Biochemist: The target is a DUF7793 domain-containing protein from Archangiaceae.

Target sequence: MEVRSQSIWRDGDGIIRAKMKPGIEIGLEDAREAVRAIAGLCEGIQRPVLVDMTALRAMDRAARVYFAGPETAQVESAAALIVSSPLTRAIGNFFMGLNKPLFPTRLFTSEAEALAWLKTFLR

Starting nanobody: QVQLVETGGGLVQPGGSLRLSCTASGFLDRVNSMTWYRQAPGKQRELVAVIQLTADWTNYTDSVRGRFTISRDNTKNMVYLQMNSLKPEDTAVYYCNVPFNTSWGQGTQVTVSS

A model of the two together, with the target as the first chain:
């Protein structure tokens, strides 16, 4: 499904995939919209999420706080963040260190490694 | 549906300790985490601590970090909240819940007063 900031779908293994749209800058309402979409795809089960951040330009503080917070933790059992540049790595590191997500979160540069890690959270 | 029963609350002096228990029953096959919340009078319910059931992972809201410990009994459907160094601002009704569950328990009252 498509929201303003990203494409979101559930794959065949039950992992939620989120791909940031090119050049996007994410605000609070974008974060709320994304979490609502993820919740709909969860079908009543917390699920691991792979987030492809490689196209992301910026994410404001309110959005980071929301993504790290209790509402997101209701729907995400874990998050793997795909980063590719100094910019996206810096955003990911700030998220990890400053916002302290309420669910397991890791940065990756390899989708295959991220998916392998996320599969350990499937029930 | 999951049913939650919270126990272990009470009246303690500042600096004291309490251990809360959360017993869960019902269909738990797909529950990945359990969370303690609290609600003080006139305030919104807030997250206190979360534990993953599928990994060795916990986290806490900043106001309780270092003082509270969430844990579970792997042989039972029970989760605990050990509360040490209690402060008057910890006074609240404490609840536990699981993701996507809309049926809240009665909660257990914690009162920290001299």
């Amino acid at each position: 499904m498509e929201v303003r900031s990203q494409s979101i779908w559930r794959d065949g293994d039950g992992i939620i995939r989120a791909k940031m749209k090119p050049g996007i800058e994410i605000g609070l309402e974008d974060a709320r919209e994304a979490v609502r979409a993820i919740a709909g795809l969860c079908e009543g089960i917390q699920r691991p999420v792979l987030v492809d951040m490689t196209a992301l330009r910026a994410m404001d503080r309110a959005a980071r706080v929301y993504f790290a917070g209790p509402e997101t933790a209701q729907v995400e059992s874990a998050a793997a963040l795909i980063v590719s540049s100094p910019l996206t790595r810096a955003i990911g590191n700030f998220f990890m260190g400053l916002n302290k997500p309420l669910f397991p979160t890791r940065l990756f540069t390899s989708e295959a490694e991220a998916l392998a890690w996320l599969k350990t959270f499937l029930r | 549906q999951v049913q939650l029963v919270e126990t272990g609350g009470g009246l303690v002096q500042p600096g004291g300790s309490l251990r809360l228990s959360c017993t869960a029953s019902g269909f738990l096959d797909r529950v990945n985490s359990m969370t303690w919340y609290r609600q003080a009078p006139g305030k919104q319910r807030e997250l206190v601590a979360v534990i993953q059931l599928t990994a060795d992972w916990t986290n806490y809201t900043d106001s309780v970090r270092g003082r509270f410990t969430i844990s579970r009994d792997n042989t039972k459907n029970m989760v605990y909240l050990q509360m040490n160094s209690l402060k008057p601002e910890d006074t609240a009704v404490y609840y536990c819940n699981v993701p996507f569950n809309t049926s809240w328990g009665q909660g257990t009252q914690v009162t920290v007063s001299s």

All structures and binding outcomes here are computed predictions, not measurements.

What does the first trial, P99H in the binder's CDR3, do?

Structural biologist: It is predicted to diminish binding, so the starting design remains our reference. Proline rests against the target's Q46. Histidine keeps that contact, reaches Q74, and hydrogen-bonds to Q46 and the backbone of A73. However, binder D29 loses its backbone bond to target R123, and binder V50 loses contact with target L102. Those losses may outweigh the gains.

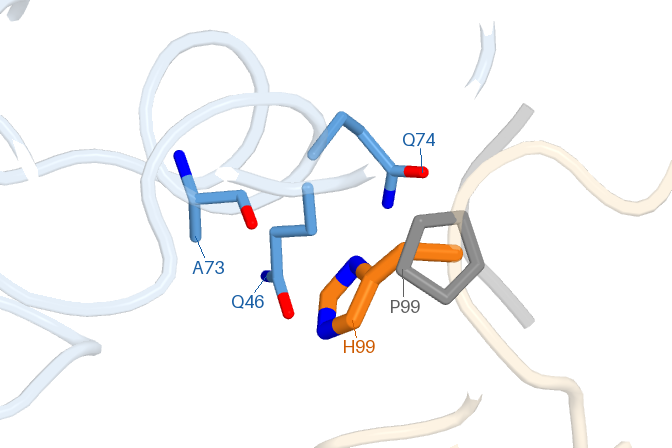
P99H beside target A73, Q74 and Q46, with the old side chain gray, the new one orange and target residues blue. Dashes in these pictures mark polar contacts in a single prediction; some don't hold up in repeat predictions, and the text doesn't count them.

Biochemist: What about W57F, in CDR2?

Structural biologist: The modelled interface improves, and this becomes the reference. Both rings lie against the target's L102, F103 and P104, a hydrophobic stretch of loop. Binder Q52 also gains a hydrogen bond to the backbone of target S77, so the smaller ring may let its neighbours settle more comfortably.

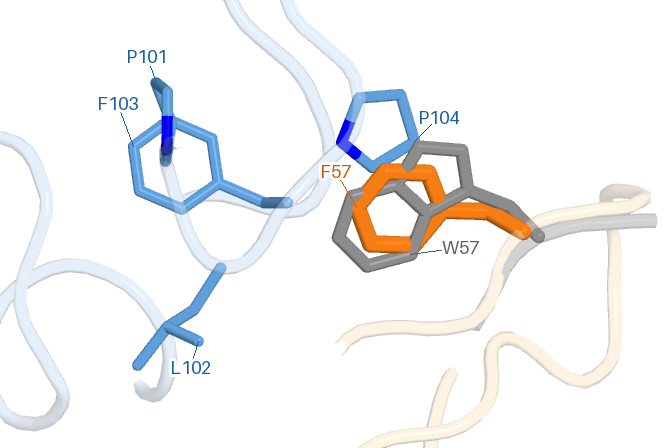
W57F with target P101, L102, F103 and P104.

Biochemist: With F57 in place, how does V98F in CDR3 fare?

Structural biologist: Predicted binding is about the same, so valine stays. It only grazes target Q74, and phenylalanine finds no lasting contact. Binder N32 and P99 pick up contacts with target S77 and Q74, respectively, without evident benefit.

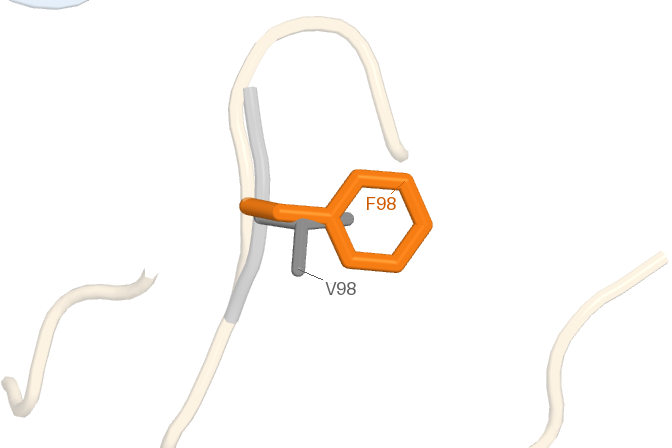
V98F, with no target residue near enough to be drawn.

Biochemist: And V98N at the same position?

Structural biologist: That is predicted to destabilize the complex greatly. The binder can no longer be placed reliably on the target, so there are no new contacts to interpret. Since valine hardly meets the target, a nonpolar residue here may instead support the shape of CDR3.

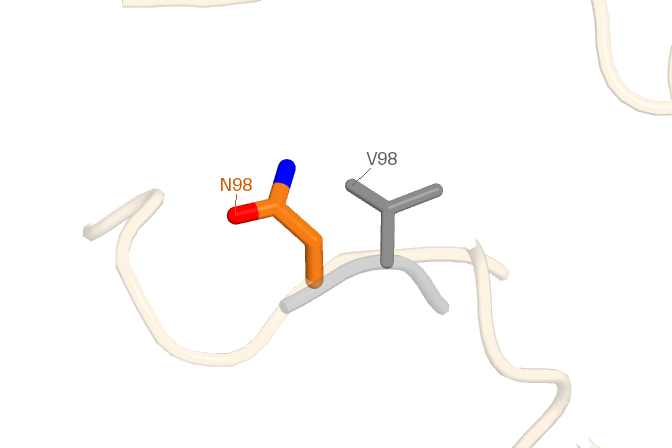
V98N, with no target residue within drawing range.

Biochemist: What happens with N32M in CDR1?

Structural biologist: The predicted effect is neutral, and the reference stands. Methionine touches target Q46 and R123 as asparagine does, but gives up the hydrogen bond to the Q46 backbone. Binder V31 also loses its backbone bond to R123, which suggests that neither bond is essential.

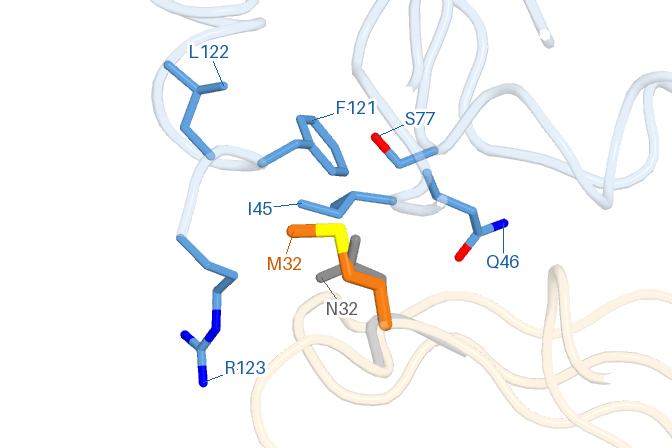
N32M among target I45, Q46, S77, F121, L122 and R123.

Biochemist: How does V50F in CDR2 compare?

Structural biologist: It is predicted to bind far worse. Valine sits against target L102, whereas phenylalanine only brushes A73, Q74 and L102. New contacts elsewhere, including a hydrogen bond from binder T35 to target Q74, do not compensate. The rigid ring probably fits this space poorly.

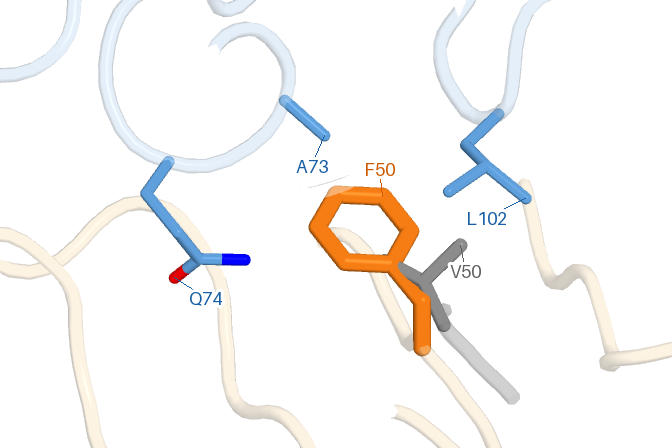
V50F with target A73, Q74 and L102.

Biochemist: And V50I?

Structural biologist: This mutation is predicted to stabilize the complex, and it joins F57 in the reference. Isoleucine keeps the contact with target L102, binder T35 bonds to target Q74, and binder R65 no longer sits near the like-charged target K100. Those last changes also accompany phenylalanine, so the likely distinction is that isoleucine adds bulk while still fitting against L102.

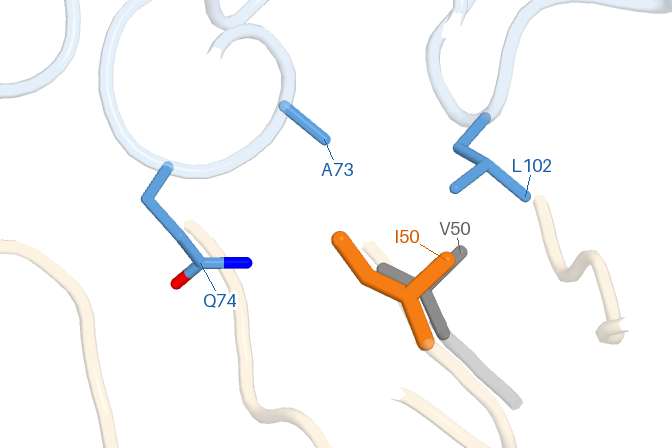
V50I with target A73, Q74 and L102.

Biochemist: From there, what does I50M do?

Structural biologist: The modelled interface deteriorates, so isoleucine stays. Methionine meets target F103 instead of L102, and binder N32 loses contact with target R123. Hydrophobicity alone seems insufficient: a compact, branched side chain may hold L102 better than a long, flexible one.

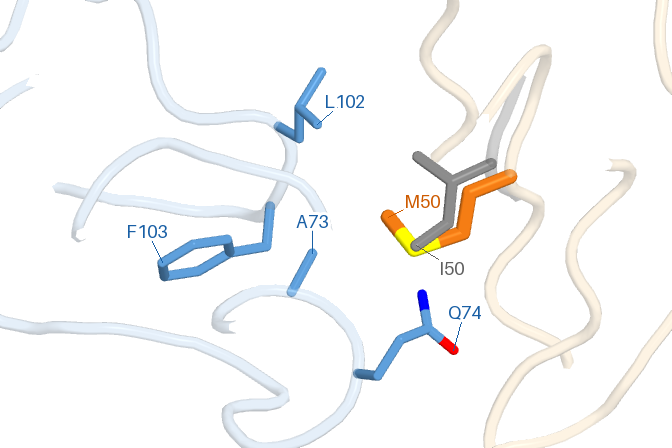
I50M with target A73, Q74, L102 and F103.

Biochemist: What comes of F100L in CDR3?

Structural biologist: The predicted effect is strongly negative. Phenylalanine nestles against the target's C42, G44, I45 and V75. Leucine retains G44 and I45 and engages Q74, including through a backbone hydrogen bond, but loses C42 and V75. Binder S33 and T35 also lose their bonds to target Q46 and Q74. The ring appears to anchor this part of the interface.

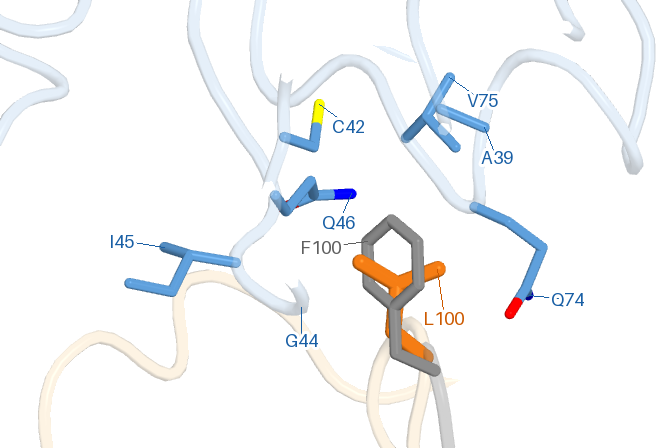
F100L among target A39, C42, G44, I45, Q46, Q74 and V75.

Biochemist: How about F57H in CDR2?

Structural biologist: Predicted binding hardly changes, and F57 is retained. Histidine still meets target F103 and P104, though not L102, while binder Q52 trades its hydrogen bond to target S77 for simple contact. A modestly sized ring seems adequate here, even a polar one.

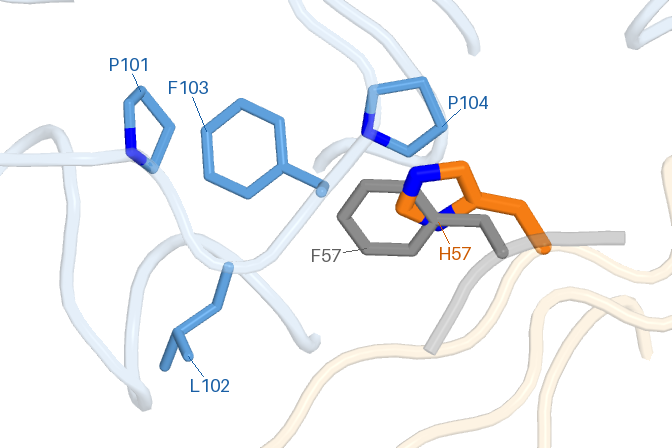
F57H with target P101, L102, F103 and P104.

Biochemist: What is the effect of S33N in CDR1?

Structural biologist: It is predicted to diminish binding. Both serine and asparagine hydrogen-bond to target Q46. Binder F100 gains contact with Q46, but binder Q52 loses its bond to the target's S77 backbone. That bond also disappears in the neutral F57H trial, so the contacts do not fully explain this result.

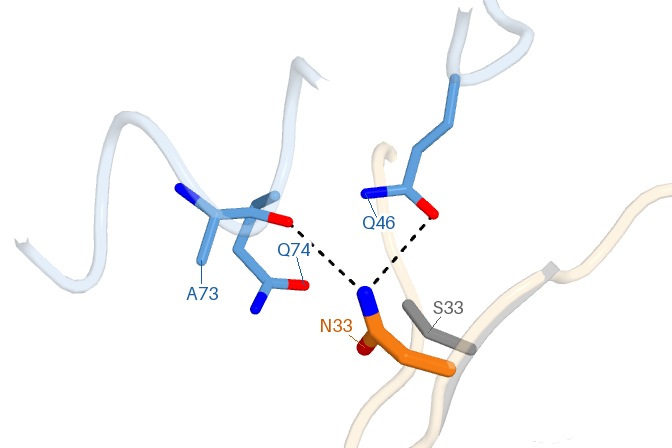
S33N beside target Q46, A73 and Q74.

Biochemist: Back in CDR3, what does V98A give?

Structural biologist: The predicted effect is neutral, leaving the reference as it is. Alanine skims target Q74 just as valine does, and binder Q52 loses its bond to target S77 without apparent cost. With alanine and phenylalanine tolerated but asparagine disfavored, nonpolar character seems to matter more than size.

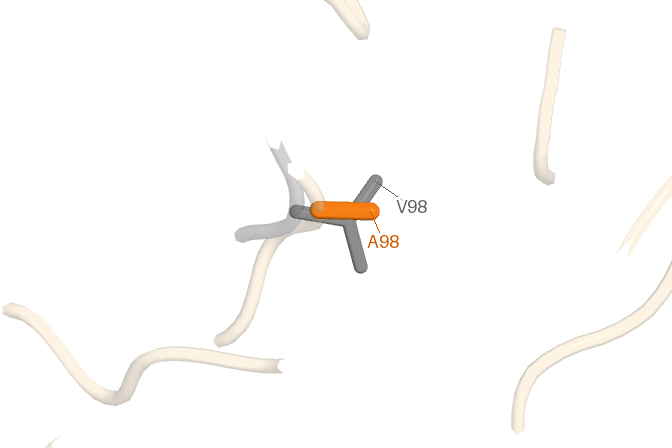
V98A, with no target residue close enough to show.

Biochemist: And S33L in CDR1?

Structural biologist: The modelled interface deteriorates sharply. Leucine touches target Q46 but cannot replace serine's side-chain hydrogen bond, and binder N32 loses its bond to the Q46 backbone. Together with S33N, this suggests that the position needs both small size and a polar group.

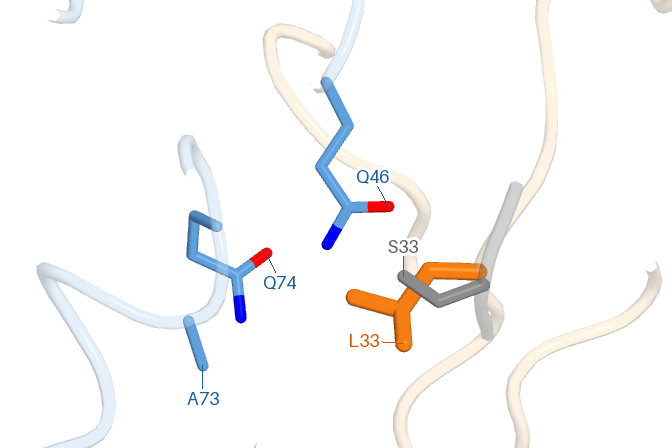
S33L beside target Q46, A73 and Q74.

Biochemist: Where does P99G in CDR3 lead?

Structural biologist: That design is predicted to bind worse. In the reference, proline leans on target Q46 and Q74. Glycine scarcely reaches either, although binder F100 gains contact with Q46. Removing the ring takes away contact surface and probably loosens the loop. Lost rigidity could also account for the histidine result.

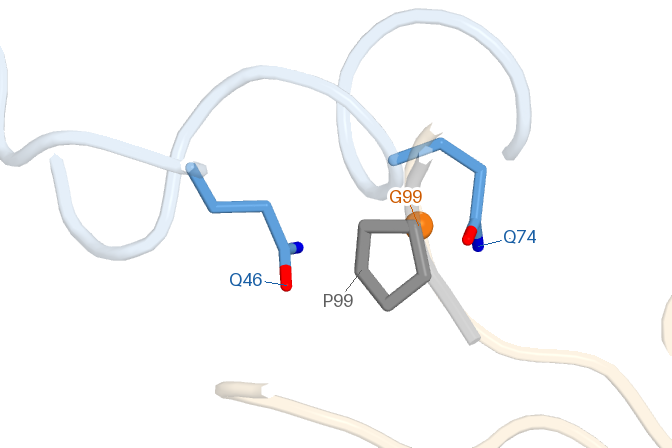
P99G beside target Q46 and Q74.

Biochemist: What about T54Y in CDR2?

Structural biologist: It is predicted to boost binding, and Y54 joins I50 and F57 in the reference. Like threonine, tyrosine lies against target R123, and its broad ring may cover the arginine's flat, charged end better. The gain comes even though binder N32 loses its bond to the target's Q46 backbone and its close packing with Q46 and R123.

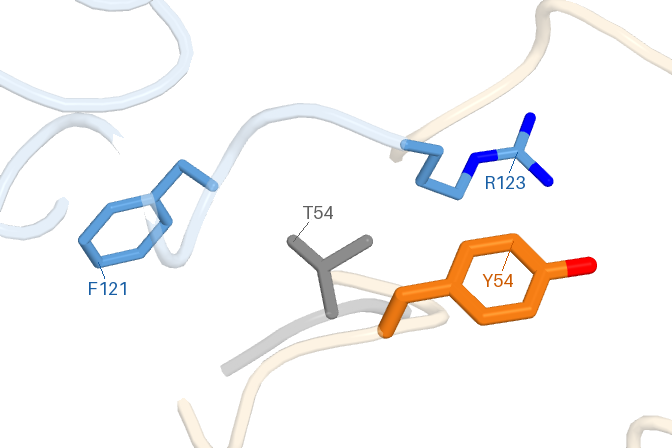
T54Y with target F121 and R123.

Biochemist: And Y54D at that position?

Structural biologist: The predicted effect is negative, so tyrosine stays. Aspartate forms a salt bridge with target R123, and binder V31 and N32 regain hydrogen bonds to the target, but binder N59 loses its bond to the backbone of target K100. Pairing charges requires shedding bound water, so the salt bridge may be worth less than the ring's contact.

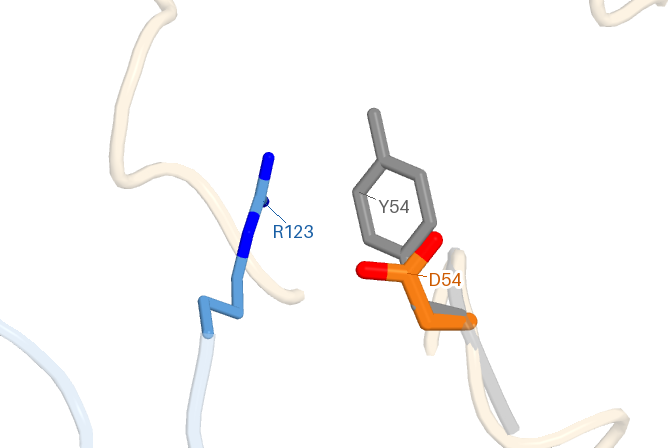
Y54D with target R123.

Biochemist: What does R30E in CDR1 do?

Structural biologist: Predicted binding is essentially unchanged, and R30 stays. Arginine and glutamate both rest against target I45. That contact probably uses the carbon portion of each side chain, which would explain why reversing the charge matters little.

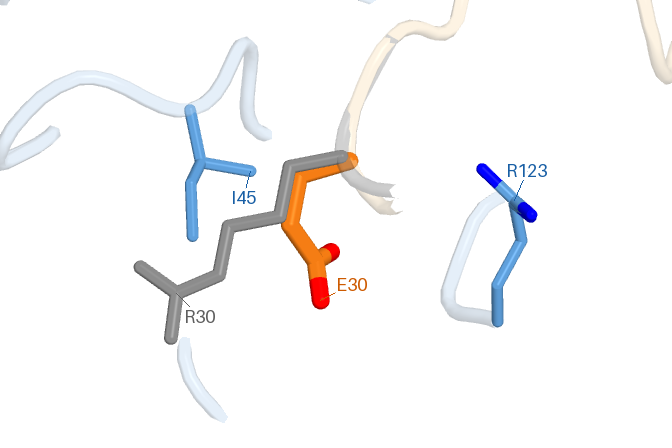
R30E with target I45 and R123.

Biochemist: Which design is best overall?

Structural biologist: The one carrying V50I, T54Y and W57F, all in CDR2. It is predicted to bind far better than the starting nanobody, and its interface is modelled with confidence. The mutations are numbered sequentially along the chain, rather than by an antibody scheme.

Final sequence: QVQLVETGGGLVQPGGSLRLSCTASGFLDRVNSMTWYRQAPGKQRELVAIIQLYADFTNYTDSVRGRFTISRDNTKNMVYLQMNSLKPEDTAVYYCNVPFNTSWGQGTQVTVSS

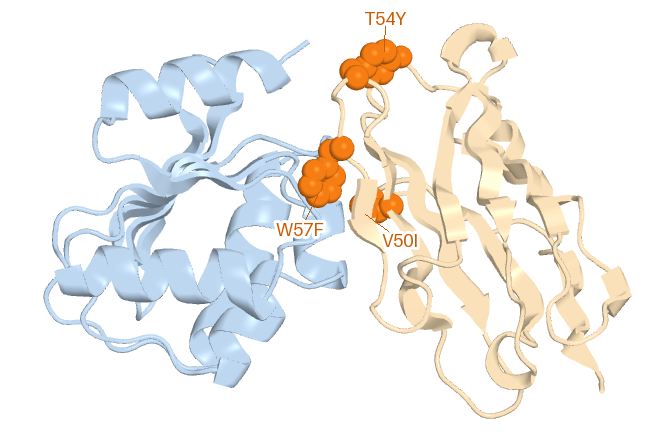
The whole final complex, with the target pale blue, the binder pale orange and side chains that differ from the start as orange spheres.

Biochemist: So what does this target want from a binder?

Structural biologist: The predictions favor well-fitted hydrophobic contacts in two areas. The target's C42, G44, I45 and V75 take the aromatic ring of binder F100. Its loop from L102 to P104 suits isoleucine at binder position 50 and a ring smaller than tryptophan at 57, either phenylalanine or histidine. Binder N59 hydrogen-bonds to the adjoining target backbone, though no trial tests it directly.

Around target Q46 and Q74, the predictions favor a small, hydrogen-bonding serine at binder position 33 and a rigid proline at 99. Against target R123, they prefer tyrosine at 54 to threonine or aspartate. Binder positions 30 and 32 tolerate the mutations tried, and 98 accepts nonpolar residues of quite different sizes.

The predictions most strongly disfavor leucine at 33 or 100, phenylalanine at 50 and asparagine at 98. They also warn against judging a mutation by an added hydrogen bond or salt bridge alone, since it can come at the expense of the surrounding fit.